# Fitting a nanobody to a MoaD family protein

This site asks a binder to bury aromatic side chains while accommodating the charges around them. It lies on a MoaD family protein from Methanosarcinaceae, where exposed phenylalanines share a surface with lysine, arginine and glutamate. Covering the rings sheds water favorably, but covering a charge is costly unless a polar partner replaces that water.

Target sequence: MANVKVKLFANLREIAQTSSLSLTGDSVKEVLLSLTEQYPALKELVFEAGTDAKLCGYINVFLNGNNIKHMEGLETVLSDDDELGIFPPVSGG

Starting nanobody: QVQLVESGGGLVQAGGSLRLSCAASGSISSSDDYGWYRQAPGKQRELVAAIVSSEITYYADSVKGRFTISRDNAKNTVYLQMNSLKPGDTAVYYCNLQQNRGETLPDYWGQGTQVTVSS

Modelled complex:
């Protein structure tokens, strides 16, 4: 399993009470499941309601600065020292 | 406390270039993360570009390859170089700073600068 840095932006930081954390997983999905298990209030911001299979349509997840929608999405394979950046929709705008 | 002041907006013809600047003052750290967001009339505010303290950059699909975010920590300033501008880039552009320290992890926003791209 890869050890990755998860960088949180906007209100995601307030929910997790941190701007970054380290998680492990072989895929983006596994890491995001670990994140939302550790911080359940993030689950409905990250995943569509009632499923762990689809990202919310307005969330942006980047692997090392590249949006995963142009890769393998949730099935994108991770390597050690990868960085996931998670940007939610911005309130007020 | 932090204040952000954007500058460099204006009217430009399609295909042209502009360089936005955002000067930060107050309790600034090199560990802070910067971003540019934009809002067109009748649309939601969207990410344009972000640069984190580790120098990793993030770009919206609509601007990747045309816009470049950079930072000068000695001047506490972040820049957005906008090339090959299109009418769809017309918006108010906002600078954002996120602090990665303290209990509240606050966000700061500038007042915005208007960019208008004429066809």

Numbering is sequential along each chain and follows no antibody scheme. All structures here are computer models, and the effects on binding are predicted from them rather than measured.

## 1. L to S at position 105

Predicted binding is essentially unchanged. In CDR3, L105 rests against the target's R13, Q17 and T18, with a backbone hydrogen bond to R13. Serine only grazes R13, but the binder's R45 gains contact with target V90, which may compensate. The starting nanobody remains the working design.

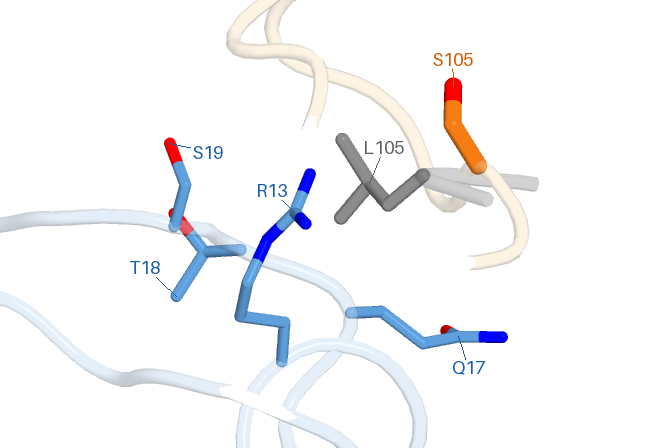
L to S at position 105 near target R13, Q17, T18 and S19, with the old side chain gray, the new one orange and target residues blue. Only one of the repeated predictions is pictured each time, with dashes for its possible hydrogen bonds; the description keeps to bonds found in a majority of the models.

## 2. L to Q at position 105

This edit leaves predicted binding about the same and is not kept. Glutamine preserves the backbone bond to target R13 but gives up leucine's side-chain contacts. Together with the serine result, this suggests that those contacts contribute little.

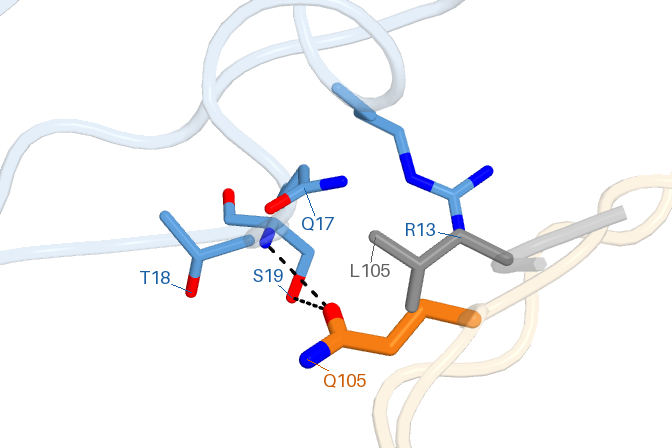
L to Q at position 105, beside target R13, Q17, T18 and S19.

## 3. A to F at position 50

The edit is predicted to strengthen binding. Alanine at this CDR2 position reaches only the target's F87, whereas phenylalanine reaches F9 as well. The ring probably fills space between hydrophobic surfaces, outweighing the contacts lost from binder I56 to target E83 and from binder Q98 to F9. F50 enters the working design.

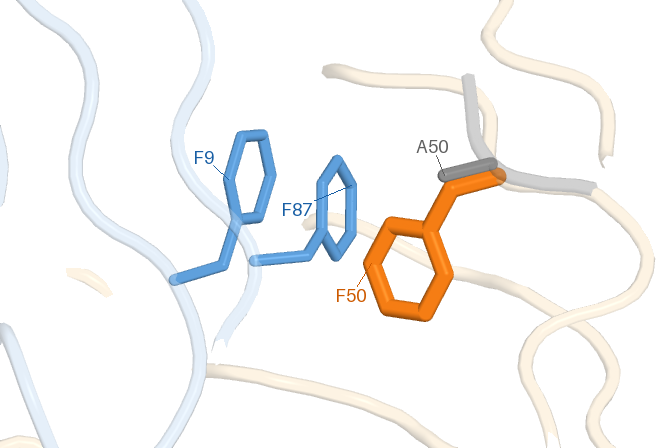
A to F at position 50, with target F9 and F87.

## 4. Y to W at position 58

Predicted binding is greatly reduced, and the edit is dropped. Y58 in CDR2 lies across the target's F9, F62, G65, G85 and F87 and hydrogen-bonds to E83. With tryptophan, the model finds no reliable binding arrangement. The larger ring lacks the hydroxyl and may not fit this snug site.

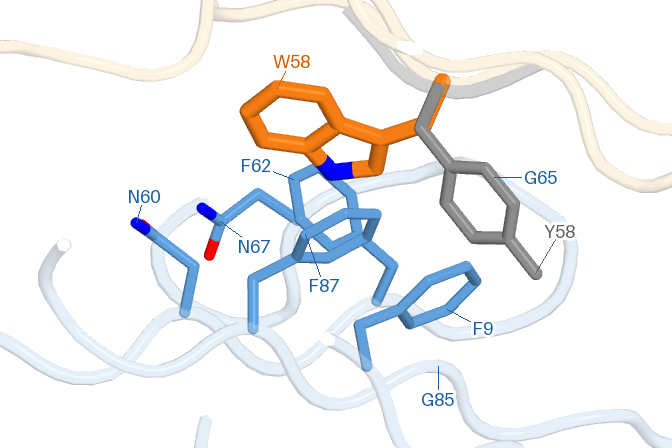
Y to W at position 58, overlaid on the earlier design's pose, among target F9, F62, G65, G85 and F87.

## 5. D to Q at position 33

This variant is predicted to bind far more weakly and is set aside. D33 in CDR1 forms a salt bridge with the target's K7. Glutamine is longer and neutral, and the variant cannot be placed on the target with confidence, possibly because the lysine loses its countercharge.

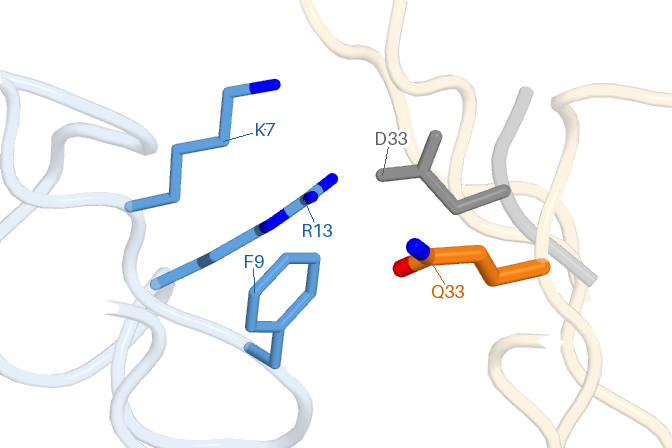
D to Q at position 33, near target K7, F9 and R13.

## 6. F to A at position 50, Q to D at 98 and N to D at 100

Together these edits are predicted to weaken binding, so none is kept. A50 loses the target's F9. In CDR3, D98 trades glutamine's hydrogen bond to the target A10 backbone for a salt bridge with R13, and D100 adds a hydrogen bond to S19. The binder's D107 also comes close to the like-charged target E14. This variant cannot apportion the loss among its edits.

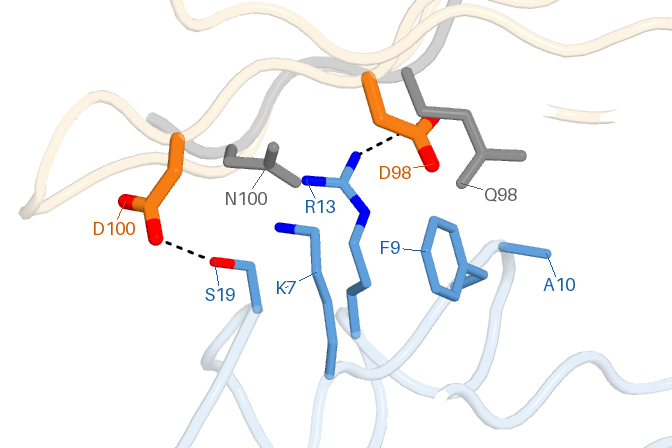
Q to D at position 98 and N to D at position 100, with target A10, R13 and S19.

## 7. Q to D at position 98

Alone, this edit sharply reduces predicted binding, and Q98 stays. Aspartate keeps both the bond to the target's A10 backbone and the contact with R13, and adds a salt bridge to R13, so the contacts do not explain the result. Stripping water from a carboxylate here may cost more than the ion pair returns.

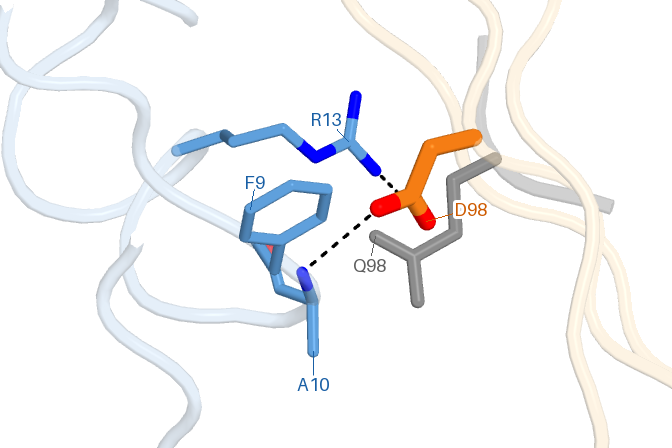
Q to D at position 98, beside target F9, A10 and R13.

## 8. N to S at position 100

Predicted binding hardly moves. Asparagine leans against the target's S19, while serine reaches it through a backbone hydrogen bond. Contacts gained elsewhere with target F9 and E83 bring no net benefit, and the working design keeps N100.

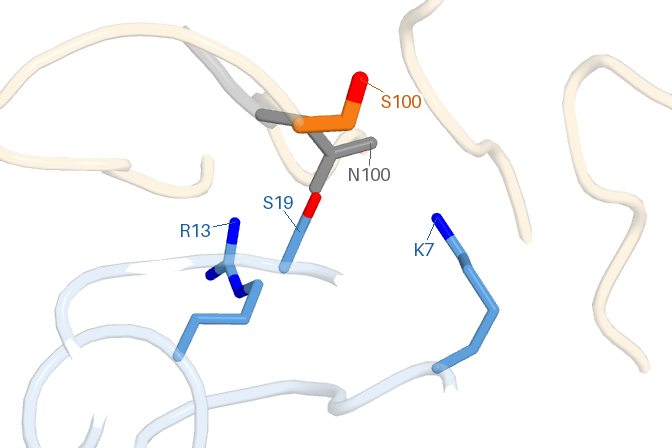
N to S at position 100, near target K7, R13 and S19.

## 9. D to N at position 33

The edit is predicted to weaken binding severely and is rejected. Asparagine nearly matches aspartate in shape but cannot form the salt bridge to target K7, and no dependable complex emerges. That points to charge, beyond size alone, as a requirement.

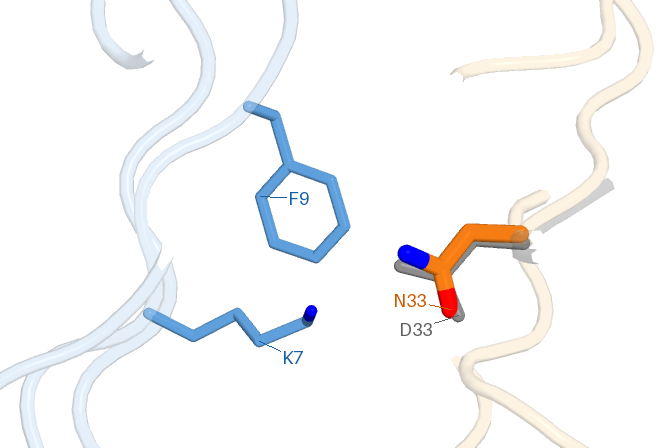
D to N at position 33, overlaid on the earlier design's pose, with target K7 and F9.

## 10. D to E at position 33, I to L at 56 and N to H at 100

Predicted binding falls steeply, and the working design stands. E33 retains the salt bridge to target K7, L56 brushes E83 as isoleucine does, and H100 hydrogen-bonds to S19. These contacts offer no clear explanation. Glutamate's extra length could strain the fit, but the other edits could also be responsible.

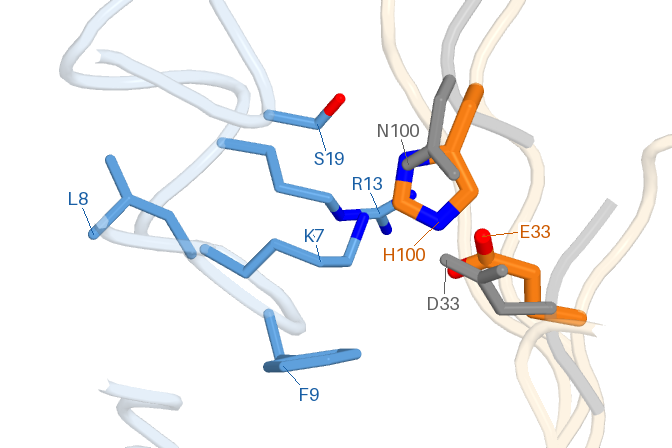
D to E at position 33 and N to H at position 100, near target K7, F9, R13 and S19.

## 11. D to L at position 33

Predicted binding is again much reduced. Leucine offers the charged tip of target K7 only hydrocarbon, and the model settles on no trustworthy pose. Every neutral replacement tried behaves this way, so D33 stays.

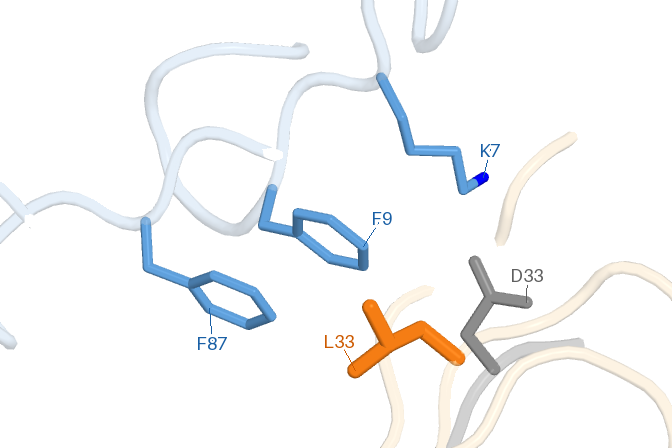
D to L at position 33, overlaid on the earlier design's pose, with target K7, F9 and F87.

## 12. I to R at position 56

Predicted binding is improved. Isoleucine in CDR2 only skims the target's E83. Arginine forms a salt bridge with it, lies against both E83 and N64, and hydrogen-bonds to the N64 backbone. Its reach and positive charge appear to suit this polar edge. The binder's N100 also gains a hydrogen bond to target R13, and R56 joins the working design.

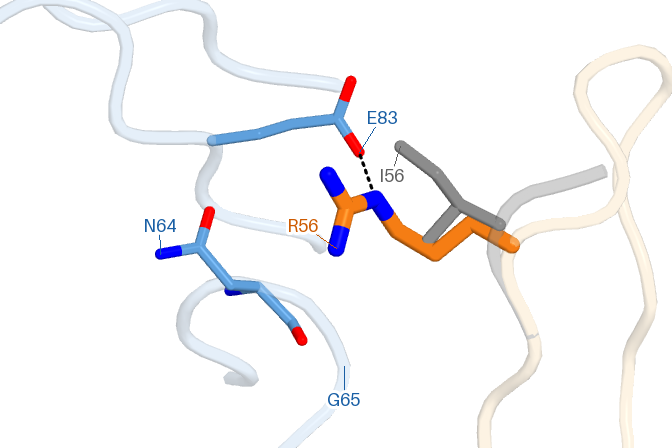
I to R at position 56, with target N64, G65 and E83.

## 13. Y to L at position 58, E to D at 103 and L to M at 105

This combination is predicted to weaken binding greatly and is discarded. L58 still touches the target's F62, G65 and F87, but loses F9 and the hydrogen bond to E83. In CDR3, D103 gains a backbone bond to target Q17, and M105 reproduces leucine's contacts. Losing the tyrosine is the likeliest cause, though it is not isolated.

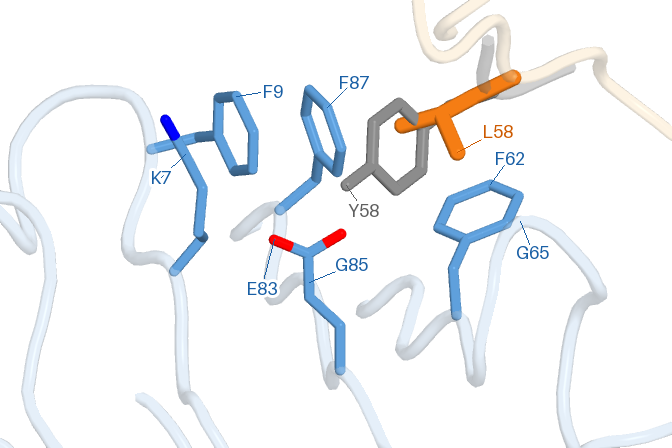
Y to L at position 58, among target F9, F62, G65, E83 and F87.

## 14. Y to R at position 59, E to L at 103 and P to I at 106

Predicted binding is reduced, and these edits are left behind. Positions 59 and 106 make only glancing contact with target F62 and R13, respectively, before and after, while 103 loses its faint touch on Q17. Target R13 gains a salt bridge from binder D107 but loses a hydrogen bond from Q98. Altered loop shape is possible, but the contacts leave the cause unclear.

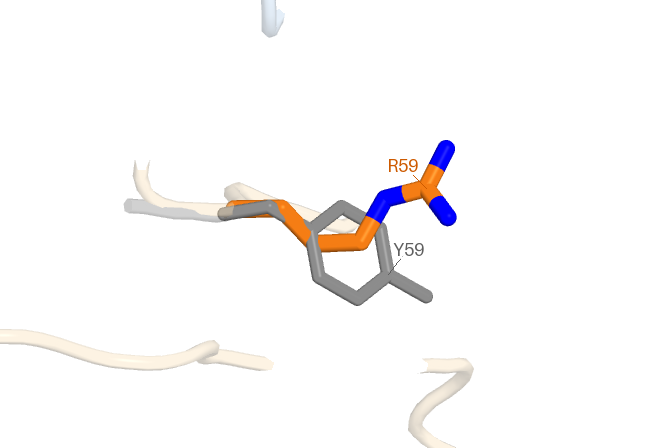
Y to R at position 59, with no target residue close enough to be drawn.

## 15. E to G at position 55, T to I at 57 and N to D at 100

The variant is predicted to strengthen binding and becomes the working design. In CDR2, neither residue at 55 holds a lasting target contact, and I57 only brushes target G65, as threonine does. D100 exchanges asparagine's hydrogen bond to target R13 for one to S19. Binder Y58 regains target G85, and the P106 backbone bonds to R13. The interface may seat better overall, but no single edit can take the credit.

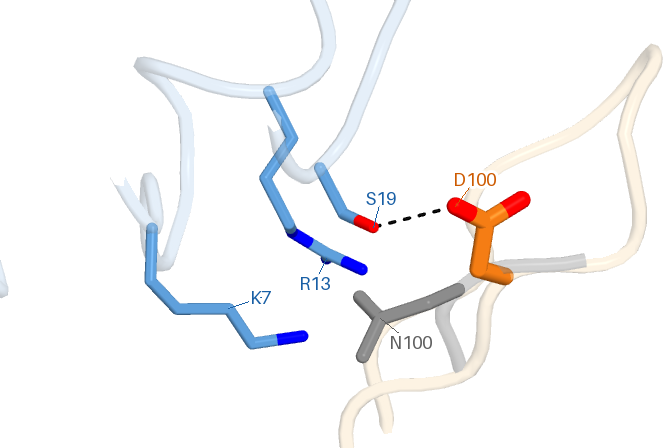
N to D at position 100, near target K7, R13 and S19.

## 16. I to P at position 57

Proline is predicted to weaken binding, so I57 stays. Both residues make only slight contact with target G65, but binder R56 no longer lies closely against E83, and P106 loses its backbone bond to R13. Proline may distort the backbone between R56 and Y58.

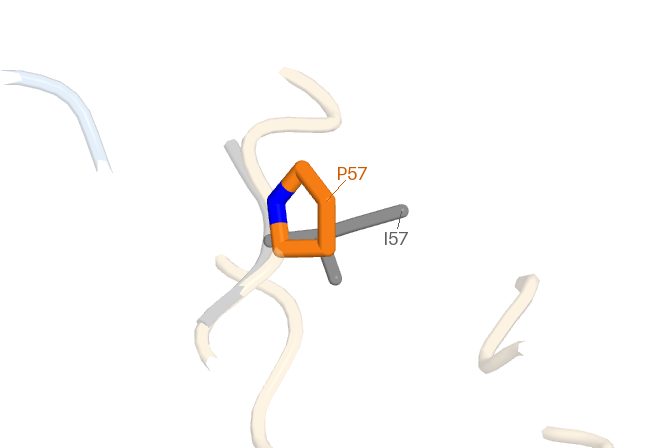
I to P at position 57, with no target residue near enough to be shown.

## 17. F to W at position 50

Predicted binding is reduced, and F50 is retained. Tryptophan contacts the same target residues, F9 and F87, so lost partners do not explain the decline. Since alanine also fares worse, phenylalanine may best match the available space.

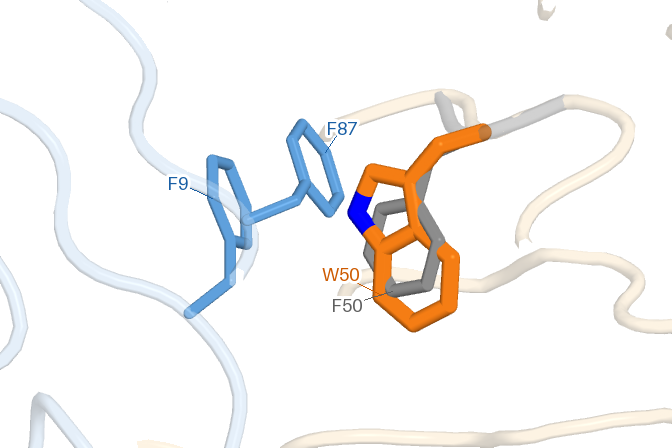
F to W at position 50, with target F9 and F87.

## What this target wants from a binder

The best design is variant 15, which carries F50, G55, R56, I57 and D100. Its modelled interface is confident, and its predicted binding is far stronger than the starting nanobody's.

Final nanobody: QVQLVESGGGLVQAGGSLRLSCAASGSISSSDDYGWYRQAPGKQRELVAFIVSSGRIYYADSVKGRFTISRDNAKNTVYLQMNSLKPGDTAVYYCNLQQDRGETLPDYWGQGTQVTVSS

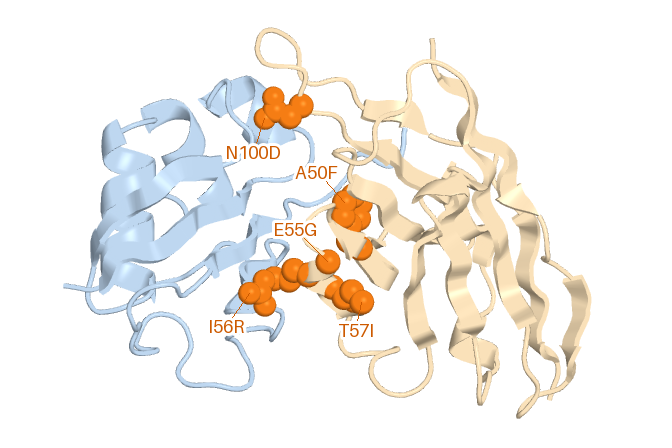
The whole final complex, with the target pale blue, the binder pale orange and side chains that differ from the start as orange spheres.

The predictions favor closely fitted aromatics over the target's F9, F62 and F87: phenylalanine at binder position 50 and tyrosine at 58, which also hydrogen-bonds to target E83. Around them, they favor aspartate at 33 facing target K7, arginine at 56 facing E83, and neutral glutamine at 98 beside A10 and R13. Binder positions 100 and 105 appear more tolerant. Framework contacts, including binder L47 with target F62 and F87, and D61 with K69 and H70, persist but are untested.

The models argue against tryptophan at 50 or 58, a neutral residue at 33, proline at 57, and aspartate at 98, despite the salt bridge it offers.